# An antibody Fv against a DUF3850 domain-containing protein

The antibody covers a surface of the DUF3850 domain-containing protein made of a helix, the loop that follows it and neighboring strands. Acidic and basic side chains mingle there with a few nonpolar ones.

Target sequence: MREVKKKILPKYFEAVIHDKKKFEIRKDEDNLQKGDVLILKEWDGEKYTGRETSRRIEYVLRNVPEYGLMSGYVIAGW

Starting Fv: VH: QVQLQQSGPRLVRPSQTLSLTCAISGDSISNRLSSWSWIRQSPSRGLEWLGRTFLLETWENDYAVSVKSRITVNPDTSRNQFTLQLNSVTPEDTALYYCARIDYSSGSSSSRFDYWGQGTLVTVSS VL: QSALTQPASVSGSPGQSITISCTGTSSDIGAYDRVSWYQQHPDKAPKVLLYEVSKRASGVSSRFSGSKSGNTASLTISGLQAEDQADYHCSSFAKTELYVFGGGTKLTVL

Modelled complex:
Amino acid sequence: MREVKKKILPKYFEAVIHDKKKFEIRKDEDNLQKGDVLILKEWDGEKYTGRETSRRIEYVLRNVPEYGLMSGYVIAGW
Amino acid sequence: QVQLQQSGPRLVRPSQTLSLTCAISGDSISNRLSSWSWIRQSPSRGLEWLGRTFLLETWENDYAVSVKSRITVNPDTSRNQFTLQLNSVTPEDTALYYCARIDYSSGSSSSRFDYWGQGTLVTVSS
Amino acid sequence: QSALTQPASVSGSPGQSITISCTGTSSDIGAYDRVSWYQQHPDKAPKVLLYEVSKRASGVSSRFSGSKSGNTASLTISGLQAEDQADYHCSSFAKTELYVFGGGTKLTVL
């Protein structure tokens, strides 16, 4: 199991830490897999704030342009 | 320093509504890095989380499955407090009720109840 | 029934170490590193000791430590003192239930 670090804007960070936002949409530069740990680092548009949280991926949806997910993007759920 | 002060009646008759209030000092109920919960304690079930209210883009709630059909937790931003309403109570709702804050300010995966009210023993009896 | 299982009581002598277990499932303790422990003295509200399995809350003695393995979390208290006599509660985040608690453990210091 590996850790993958991603920037996240404050309003989405807040939704994640309250356990309301349970997914991420990302360009799949890291070939995300079930079992990978996302380290979501809060970034305010200019710098990291120092807050972060982690979520273990349970499902990755990819290759579904017919549902409007742009090619090369994934939805990682947890 | 954050303090939670509870108020409300201690005796409620079966089938009526249990109503409690938790007043907050030292923090704002609209603090986006916190959420505000009710928890009860009984000898038979121990501590039991009942529900919470919190602010994201709008006010949101989550409720425990066991009480979801009967519970409402409401913020009152003008008074910096939040309330519990539990409808249609039975003697099984007799418990020591606490309000508590969940703190997310560390930004980790933490969800801890860091400040608690003093507790209100509510008896449901004829 | 509490969602998490704790022993009803544990005892120890001053200076000893004791461990309190808290067993859940793959949908709570096994799924997340979001276990907390609370100390509750008679007629008092619970007070958080540990969170995120092993992190100590502000002002909590290093005599308190936490760990987990699989679906079981543990609170260890080293160097027992008379003031440690209290009820201890574990809690975890859970996928469906959100926040669940153990049934509590009465620690007696003899």
């Amino acid at each position: 199991m590996r850790e993958v670090k991603k920037k996240i804007l404050p309003k989405y960070f807040e939704a994640v830490i309250h356990d309301k936002k349970k997914f991420e949409i990302r360009k799949d530069e890291d070939n995300l897999q079930k079992g990978d740990v996302l380290i979501l680092k809060e970034w305010d548009g200019e710098k990291y704030t120092g807050r972060e949280t982690s979520r273990r991926i349970e499902y990755v949806l990819r290759n579904v342009p017919e549902y409007g997910l742009m090619s090369g993007y994934v939805i990682a759920g947890w | 320093q954050v303090q939670l002060q509870q108020s409300g009646p201690r005796l409620v008759r079966p089938s009526q509504t249990l109503s409690l209030t938790c007043a907050i000092s030292g923090d704002s109920i609209s603090n986006r890095l916190s959420s505000w919960s009710w928890i009860r304690q009984s000898p038979s079930r121990g501590l039991e989380w009942l529900g919470r209210t919190f602010l994201l883009e709008t006010w949101e709630n989550d409720y425990a499955v066991s009480v979801k059909s009967r519970i409402t937790v409401n913020p009152d931003t003008s008074r910096n407090q939040f309330t519990l309403q539990l409808n249609s109570v039975t003697p099984e709702d007799t418990a020591l009720y606490y309000c508590a804050r969940i703190d997310y300010s560390s930004g980790s995966s933490s969800s801890r109840f860091d400040y608690w009210g003093q507790g209100t023993l509510v008896t449901v009896s004829s | 029934q509490s969602a998490l299982t704790q022993p009803a009581s544990v005892s120890g002598s001053p200076g000893q170490s004791i461990t309190i277990s808290c067993t859940g499932t793959s949908s709570d303790i096994g799924a997340y590193d979001r276990v907390s422990w609370y100390q509750q003295h008679p007629d008092k509200a619970p007070k958080v000791l540990l969170y995120e399995v092993s992190k100590r809350a502000s002002g909590v003695s290093s005599r308190f430590s936490g760990s987990k393995s699989g679906n079981t979390a543990s609170l260890t208290i080293s160097g027992l003192q008379a003031e440690d006599q209290a009820d201890y509660h574990c809690s975890s985040f859970a996928k469906t239930e959100l926040y669940v608690f153990g049934g509590g453990t009465k620690l007696t210091v003899l």

All structures and binding effects described here are computed, and none has been measured. Binder residues are marked HC (heavy chain) or LC (light chain), and unmarked residues belong to the target. Numbering is sequential along each chain and follows no antibody scheme. Each variant is made from and compared with the template, the best design so far.

## The helix, its loop and the adjoining surface

What happens when HC Phe54 to Met is paired with LC Arg34 to Leu? HC Phe54, in CDR-H2, rests against His18 and Lys20. LC Arg34, in CDR-L1, forms a salt bridge with Asp19 while lying near the similarly charged Arg55.

The variant is predicted to bind far worse, and the template stays. It cannot be placed reliably on the target. Losing either the aromatic ring or the salt bridge could be responsible.

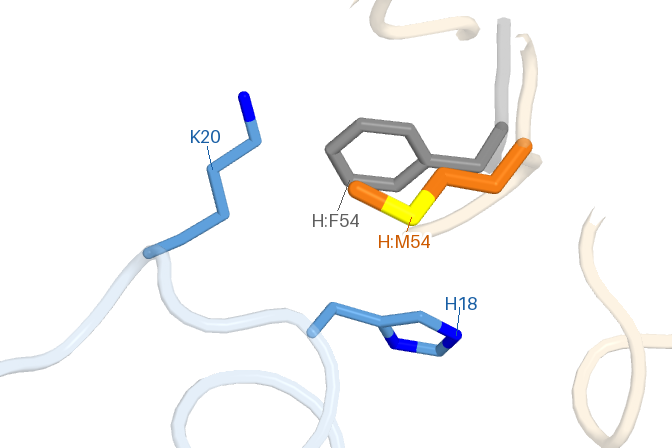
HC Phe54 to Met beside His18 and Lys20, with the old side chain gray, the new one orange and target residues blue. These views use one predicted model apiece and draw its polar contacts as dashes; the discussion ignores those that don't recur across predictions.

How does HC Leu56 to Ser fare? This CDR-H2 leucine lies across Glu14, Ala15, His18 and Lys20.

The calculation strongly disfavors it and yields no dependable pose. Small, polar serine probably cannot cover the helix surface as leucine does.

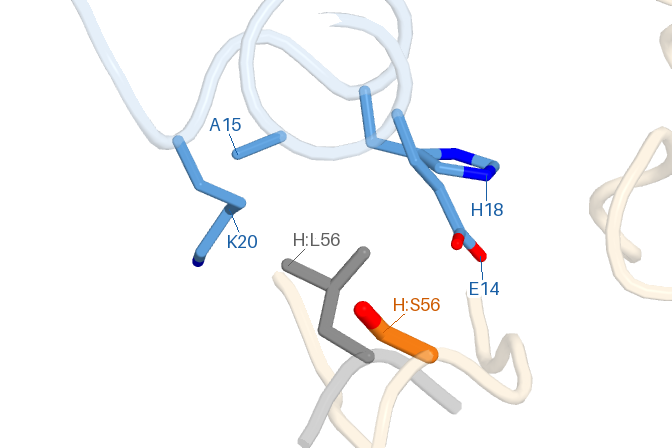
HC Leu56 to Ser, with Glu14, Ala15, His18 and Lys20.

What follows from HC Arg32 to Asn with HC Leu33 to Val, both in CDR-H1? The arginine lies along Glu14, forms a salt bridge with it and makes a backbone hydrogen bond to His18. The leucine contacts Arg51.

The modelled interaction gets weaker. The new contacts are uncertain, but both side chains are shorter and one loses its charge, so reduced reach and lost pairing are plausible causes.

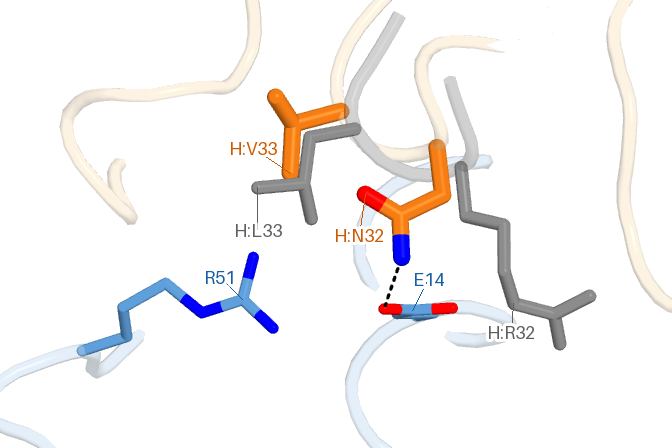
HC Arg32 to Asn and HC Leu33 to Val, with Glu14 and Arg51.

What does LC Lys95 to Tyr do? The lysine, in CDR-L3, forms a salt bridge with Glu58.

Predicted binding is about the same, so the template keeps lysine. The tyrosine leans on Lys22 instead, while HC Leu56 loses contact with His18 and HC Glu57 loses its salt bridge with Lys11. The new packing may offset these losses, or the lost contacts may be worth little.

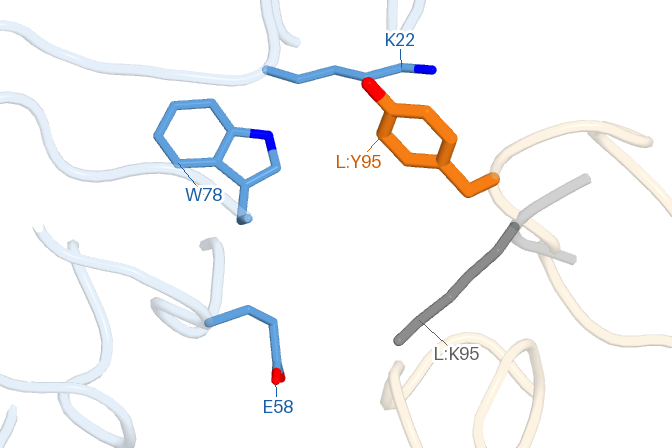
LC Lys95 to Tyr, with Lys22, Glu58 and Trp78.

What about HC Arg32 to Gln alone? This again replaces the residue that pairs with Glu14 and bonds through its backbone to His18.

The substitution is computed to be very unfavorable, with no trustworthy pose. Glutamine is polar but neutral, which suggests that positive charge opposite Glu14 matters. The contacts do not explain why the earlier asparagine and valine pair suffers less.

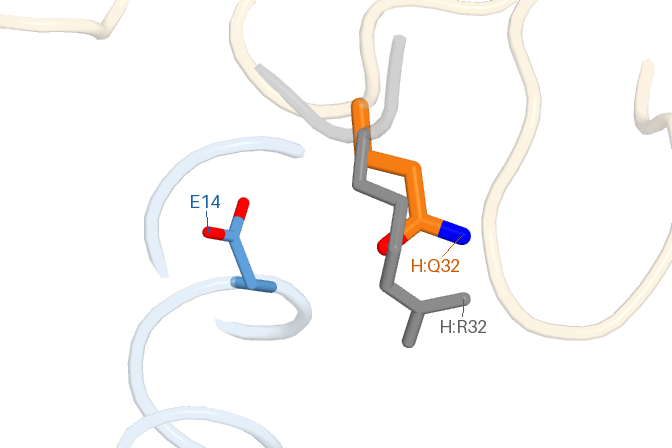
HC Arg32 to Gln, with Glu14.

## CDR-H3 and the loops beside it

How does the model respond to HC Ile102 to Thr? This CDR-H3 isoleucine has no consistent contact with the target.

The variant is predicted to bind better and becomes the template. Threonine makes no consistent contact either, so contacts do not explain the gain. An effect on the loop's shape is one possibility.

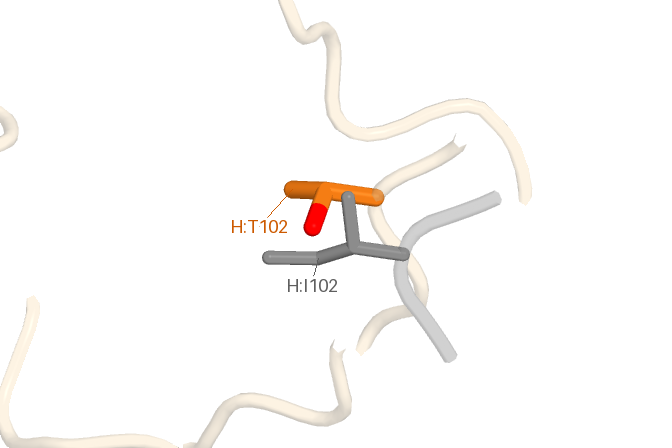
HC Ile102 to Thr, with no target residue near enough to draw.

What comes of combining HC Ser35 to Trp, HC Tyr104 to Ile, LC Tyr32 to Leu and LC Phe93 to Lys? HC Ser35 grazes His18. HC Tyr104 sits against Phe13, Ile17, Arg51 and Glu52 and hydrogen-bonds to the Glu52 backbone. LC Tyr32 has no lasting contact, and LC Phe93 rests on Asp19.

The modelled interaction gets much weaker, and no credible pose emerges. Removing the well-connected HC Tyr104 or crowding His18 with tryptophan could be costly, but no single substitution can be blamed.

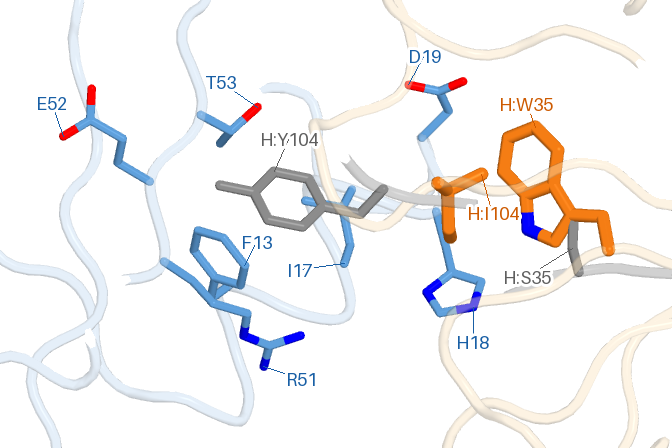
HC Tyr104 to Ile and HC Ser35 to Trp, with target residues including Phe13, Ile17, His18, Arg51 and Glu52.

What is the effect of LC Arg34 to Trp? The arginine has both an attractive partner, Asp19, and a repulsive neighbor, Arg55.

The calculation disfavors the change. Tryptophan packs against Arg55, but the salt bridge is gone. Pairing with Asp19 seems to be worth more than the new packing and the relief from repulsion.

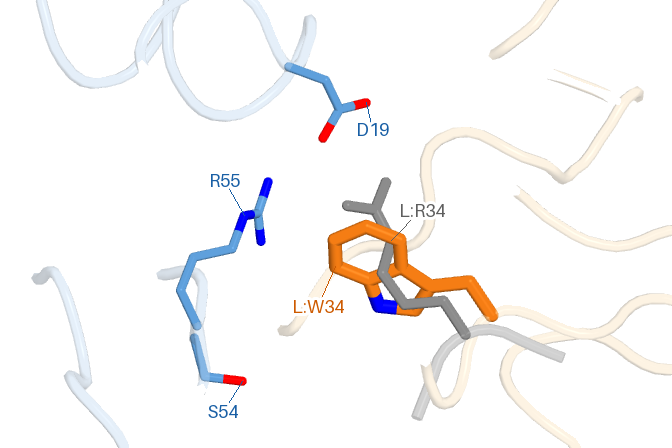
LC Arg34 to Trp, with Asp19, Ser54 and Arg55.

How do HC Leu33 to Tyr and HC Ser111 to Gly fare together? The leucine now touches Ile17 and Arg51, while the CDR-H3 serine has no regular target partner.

The pair is computed to be favorable, and both substitutions enter the template. HC Tyr33 packs against Phe13, Glu14, Ile17 and Arg51 and hydrogen-bonds to Glu14, Glu42 and Arg51, whereas the glycine gains no partner. A ring bearing a hydroxyl suits this partly nonpolar, partly charged patch, making tyrosine the likelier contributor, although it is not tested alone.

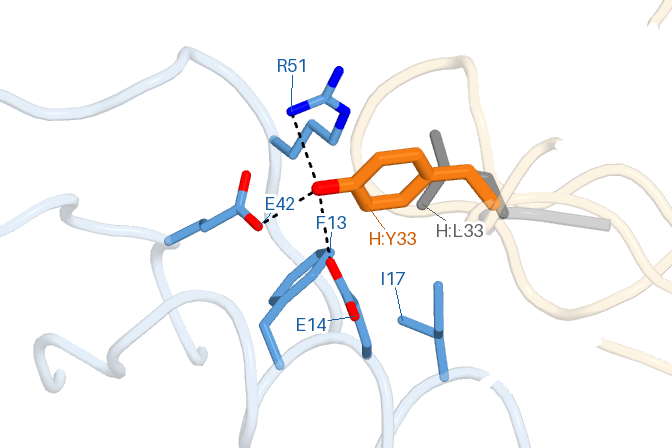
HC Leu33 to Tyr, with Phe13, Glu14, Ile17, Glu42 and Arg51.

What results from HC Ser108 to Gly with LC Tyr99 to Trp? The CDR-H3 serine brushes Glu52 and Thr53, and the CDR-L3 tyrosine makes no stable contact.

The modelled interaction is essentially unchanged, and neither substitution is kept. Glycine lightly touches Gly50 and Glu52, and tryptophan finds no steady partner. Both positions appear peripheral to binding.

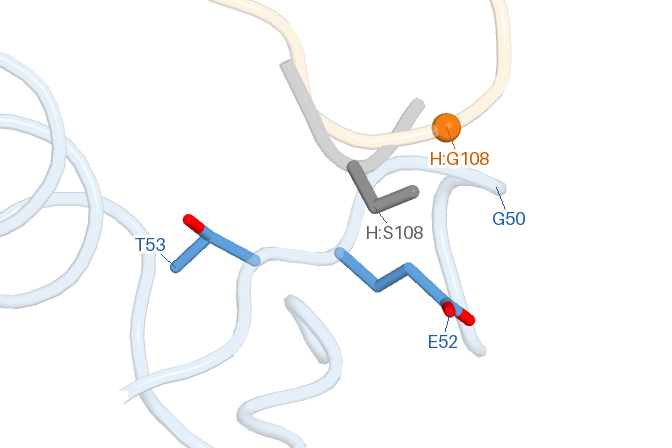
HC Ser108 to Gly, with Gly50, Glu52 and Thr53.

## Around His18 and Asp19

What happens with LC Arg34 to Tyr plus LC Phe93 to His? Both original residues meet Asp19, the arginine through a salt bridge and the phenylalanine through packing.

This variant is predicted to bind much worse, and its placement is unreliable. Changing both partners of Asp19 probably undermines that contact, though their shares cannot be separated.

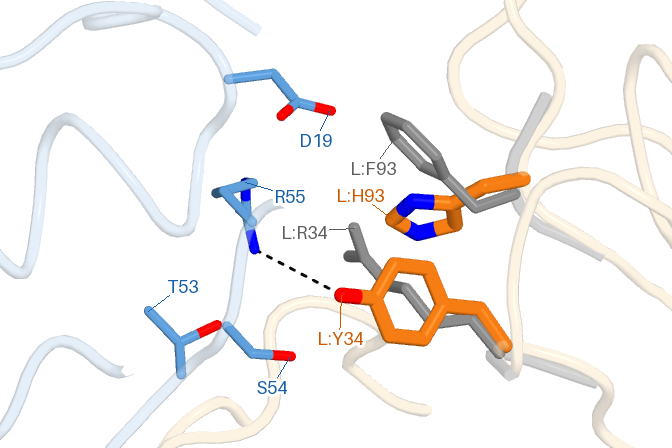
LC Arg34 to Tyr and LC Phe93 to His near Asp19, Thr53, Ser54 and Arg55, with the old binder laid onto the new pose.

How does HC Ser34 to Ala fare? This CDR-H1 serine only skims His18.

It is computed to be highly unfavorable. Alanine still skims His18, but the neighboring HC Tyr33 loses its packing against Glu14. The serine hydroxyl may help position the loop in this template, although so small a contact change hardly explains so large an effect.

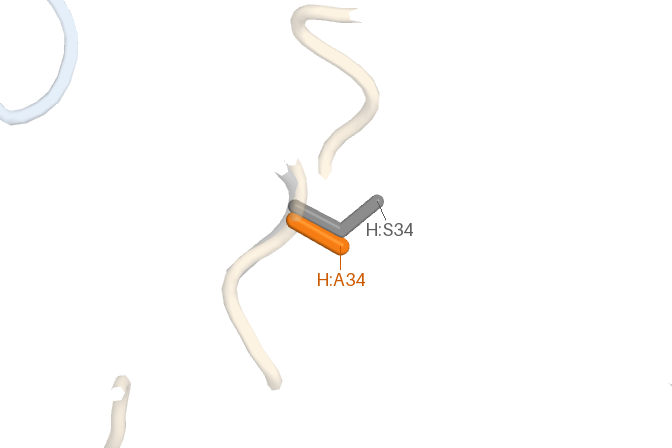
HC Ser34 to Ala, with no target residue close enough to show.

What do HC Ser35 to Asn and HC Leu56 to Ile do together? The serine just reaches His18, and the leucine covers Glu14, Ala15 and Lys20.

The calculation heavily disfavors the pair and leaves the pose unresolved. Isoleucine branches nearer the backbone and may fit the helix poorly, or asparagine may be too large for the serine's place.

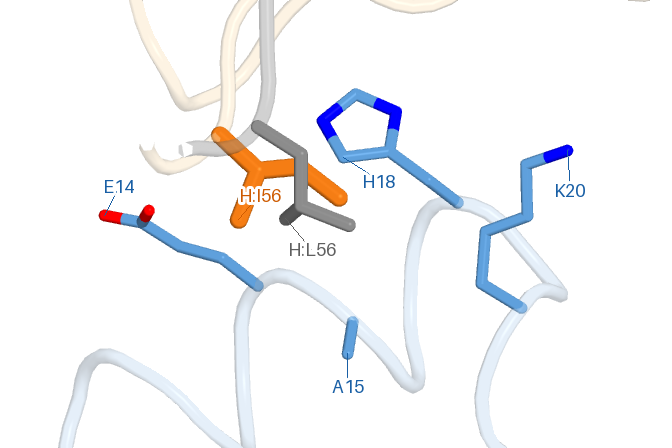
HC Leu56 to Ile, with Glu14, Ala15, His18 and Lys20.

## CDR-H1, CDR-L1 and the target's strands

What follows from HC Tyr33 to Leu, HC Glu57 to Gly, HC Gly107 to Ser and LC Tyr99 to Trp? HC Tyr33 engages Phe13, Glu14, Ile17, Glu42 and Arg51. HC Glu57 grazes Lys11, HC Gly107 brushes Gly50, Arg51 and Glu52, and LC Tyr99 has no steady partner.

The modelled interaction gets weaker, so the template stands. HC Leu33 retains only packing against Arg51, HC Ser107 grazes Glu52, and the other two make no consistent contact. Losing the tyrosine's network is the likeliest cause, in keeping with the earlier gain.

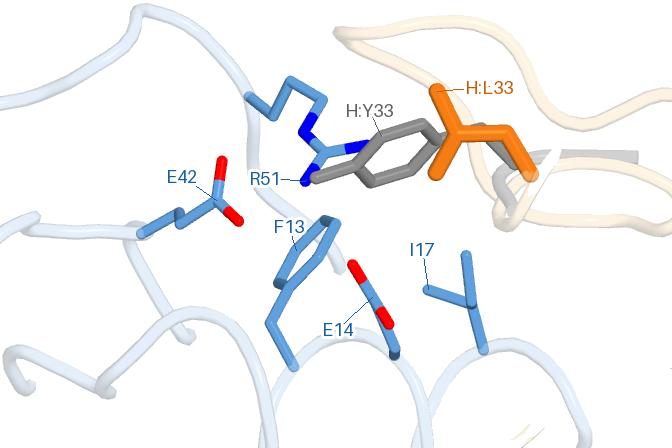
HC Tyr33 to Leu, with Phe13, Glu14, Ile17, Glu42 and Arg51.

What does the charge reversal LC Arg34 to Glu bring? The arginine pairs with Asp19 and sits close to Arg55.

The variant is predicted to bind far worse, without a dependable pose. Glutamate might in principle pair with Arg55, but it would also repel Asp19. Every variant lacking this arginine is disfavored, which suggests that Asp19 is the more important neighbor.

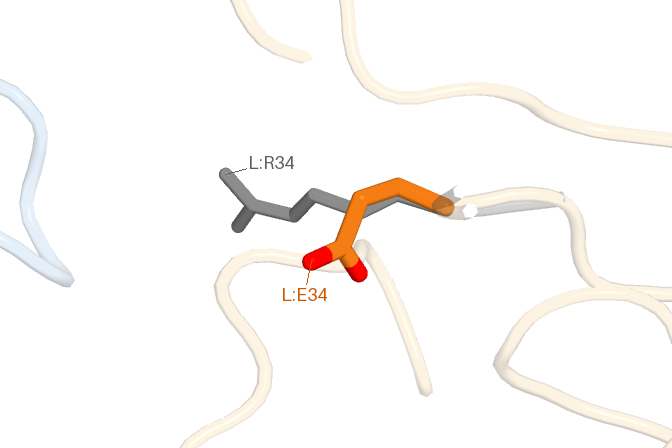
LC Arg34 to Glu, with the old binder laid onto the new pose and no target residue near enough to draw.

How do HC Ser34 to Ala, HC Gly107 to Ser, LC Ala31 to Tyr and LC Tyr32 to Ser fare together? HC Ser34 skims His18, and HC Gly107 brushes Gly50, Arg51 and Glu52. In CDR-L1, LC Ala31 makes a backbone hydrogen bond to Arg56, which LC Tyr32 lightly touches.

The calculation favors this variant, and all four substitutions are kept. LC Tyr31 retains the backbone bond and adds packing against Glu58 and Trp78, while the other three make only glancing contacts. The added aromatic surface may explain the gain, but it is not isolated. HC Ala34 is strongly disfavored alone, so its cost seems to be outweighed or to depend on context.

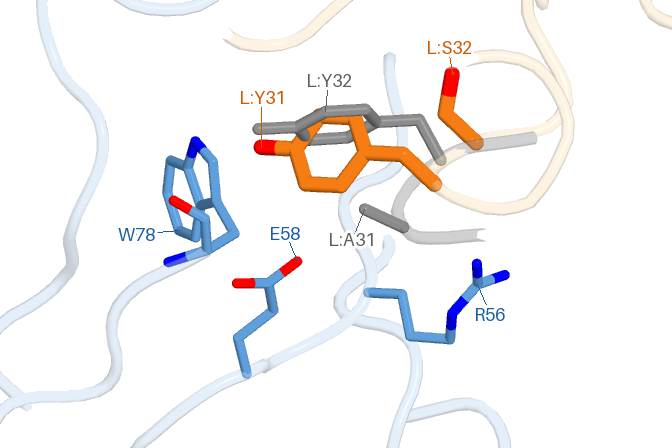
LC Ala31 to Tyr and LC Tyr32 to Ser, with Arg56, Glu58 and Trp78.

## The whole interface

That last variant is the best overall: VH: QVQLQQSGPRLVRPSQTLSLTCAISGDSISNRYASWSWIRQSPSRGLEWLGRTFLLETWENDYAVSVKSRITVNPDTSRNQFTLQLNSVTPEDTALYYCARTDYSSSSSSGRFDYWGQGTLVTVSS VL: QSALTQPASVSGSPGQSITISCTGTSSDIGYSDRVSWYQQHPDKAPKVLLYEVSKRASGVSSRFSGSKSGNTASLTISGLQAEDQADYHCSSFAKTELYVFGGGTKLTVL

It carries HC Tyr33, HC Ala34, HC Thr102, HC Ser107, HC Gly111, LC Tyr31 and LC Ser32. It is predicted to bind far better than the starting Fv, with moderate confidence in the modelled interface.

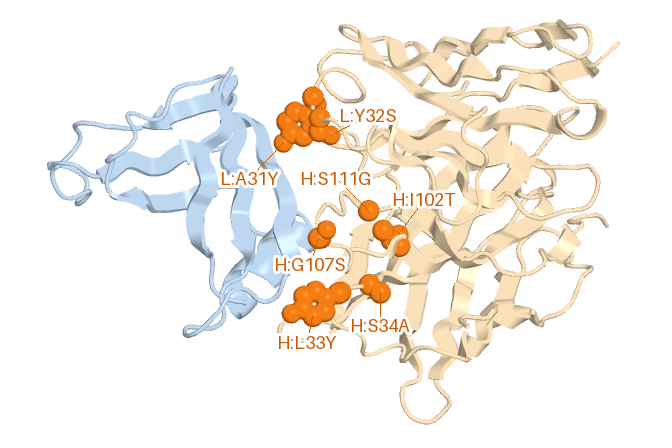
The final complex, with the target pale blue, the binder pale orange and side chains that differ from the start as orange spheres.

The predictions favor arginines at HC 32 and LC 34, paired with Glu14 and Asp19 respectively. They also favor designs with tyrosine at HC 33, spanning helix and strands, and at LC 31, against Glu58 and Trp78, though both arrive alongside other substitutions. Threonine is preferred to isoleucine at HC 102 despite lacking a steady target contact.

Around the helix and its loop, the calculation favors keeping HC Leu56 and, on evidence from combined substitutions, the rings of HC Phe54, HC Tyr104 and LC Phe93. HC Arg52 bonds to the His18 backbone and HC Asp62 pairs with Lys20, but neither is varied. LC 95, LC 99 and HC 108 tolerate the replacements tried.

The predictions argue against serine at HC 56, alanine at HC 34 on its own and, less certainly, larger residues at HC 35. Most consistently, they disfavor giving up the positive charges that face Glu14 and Asp19.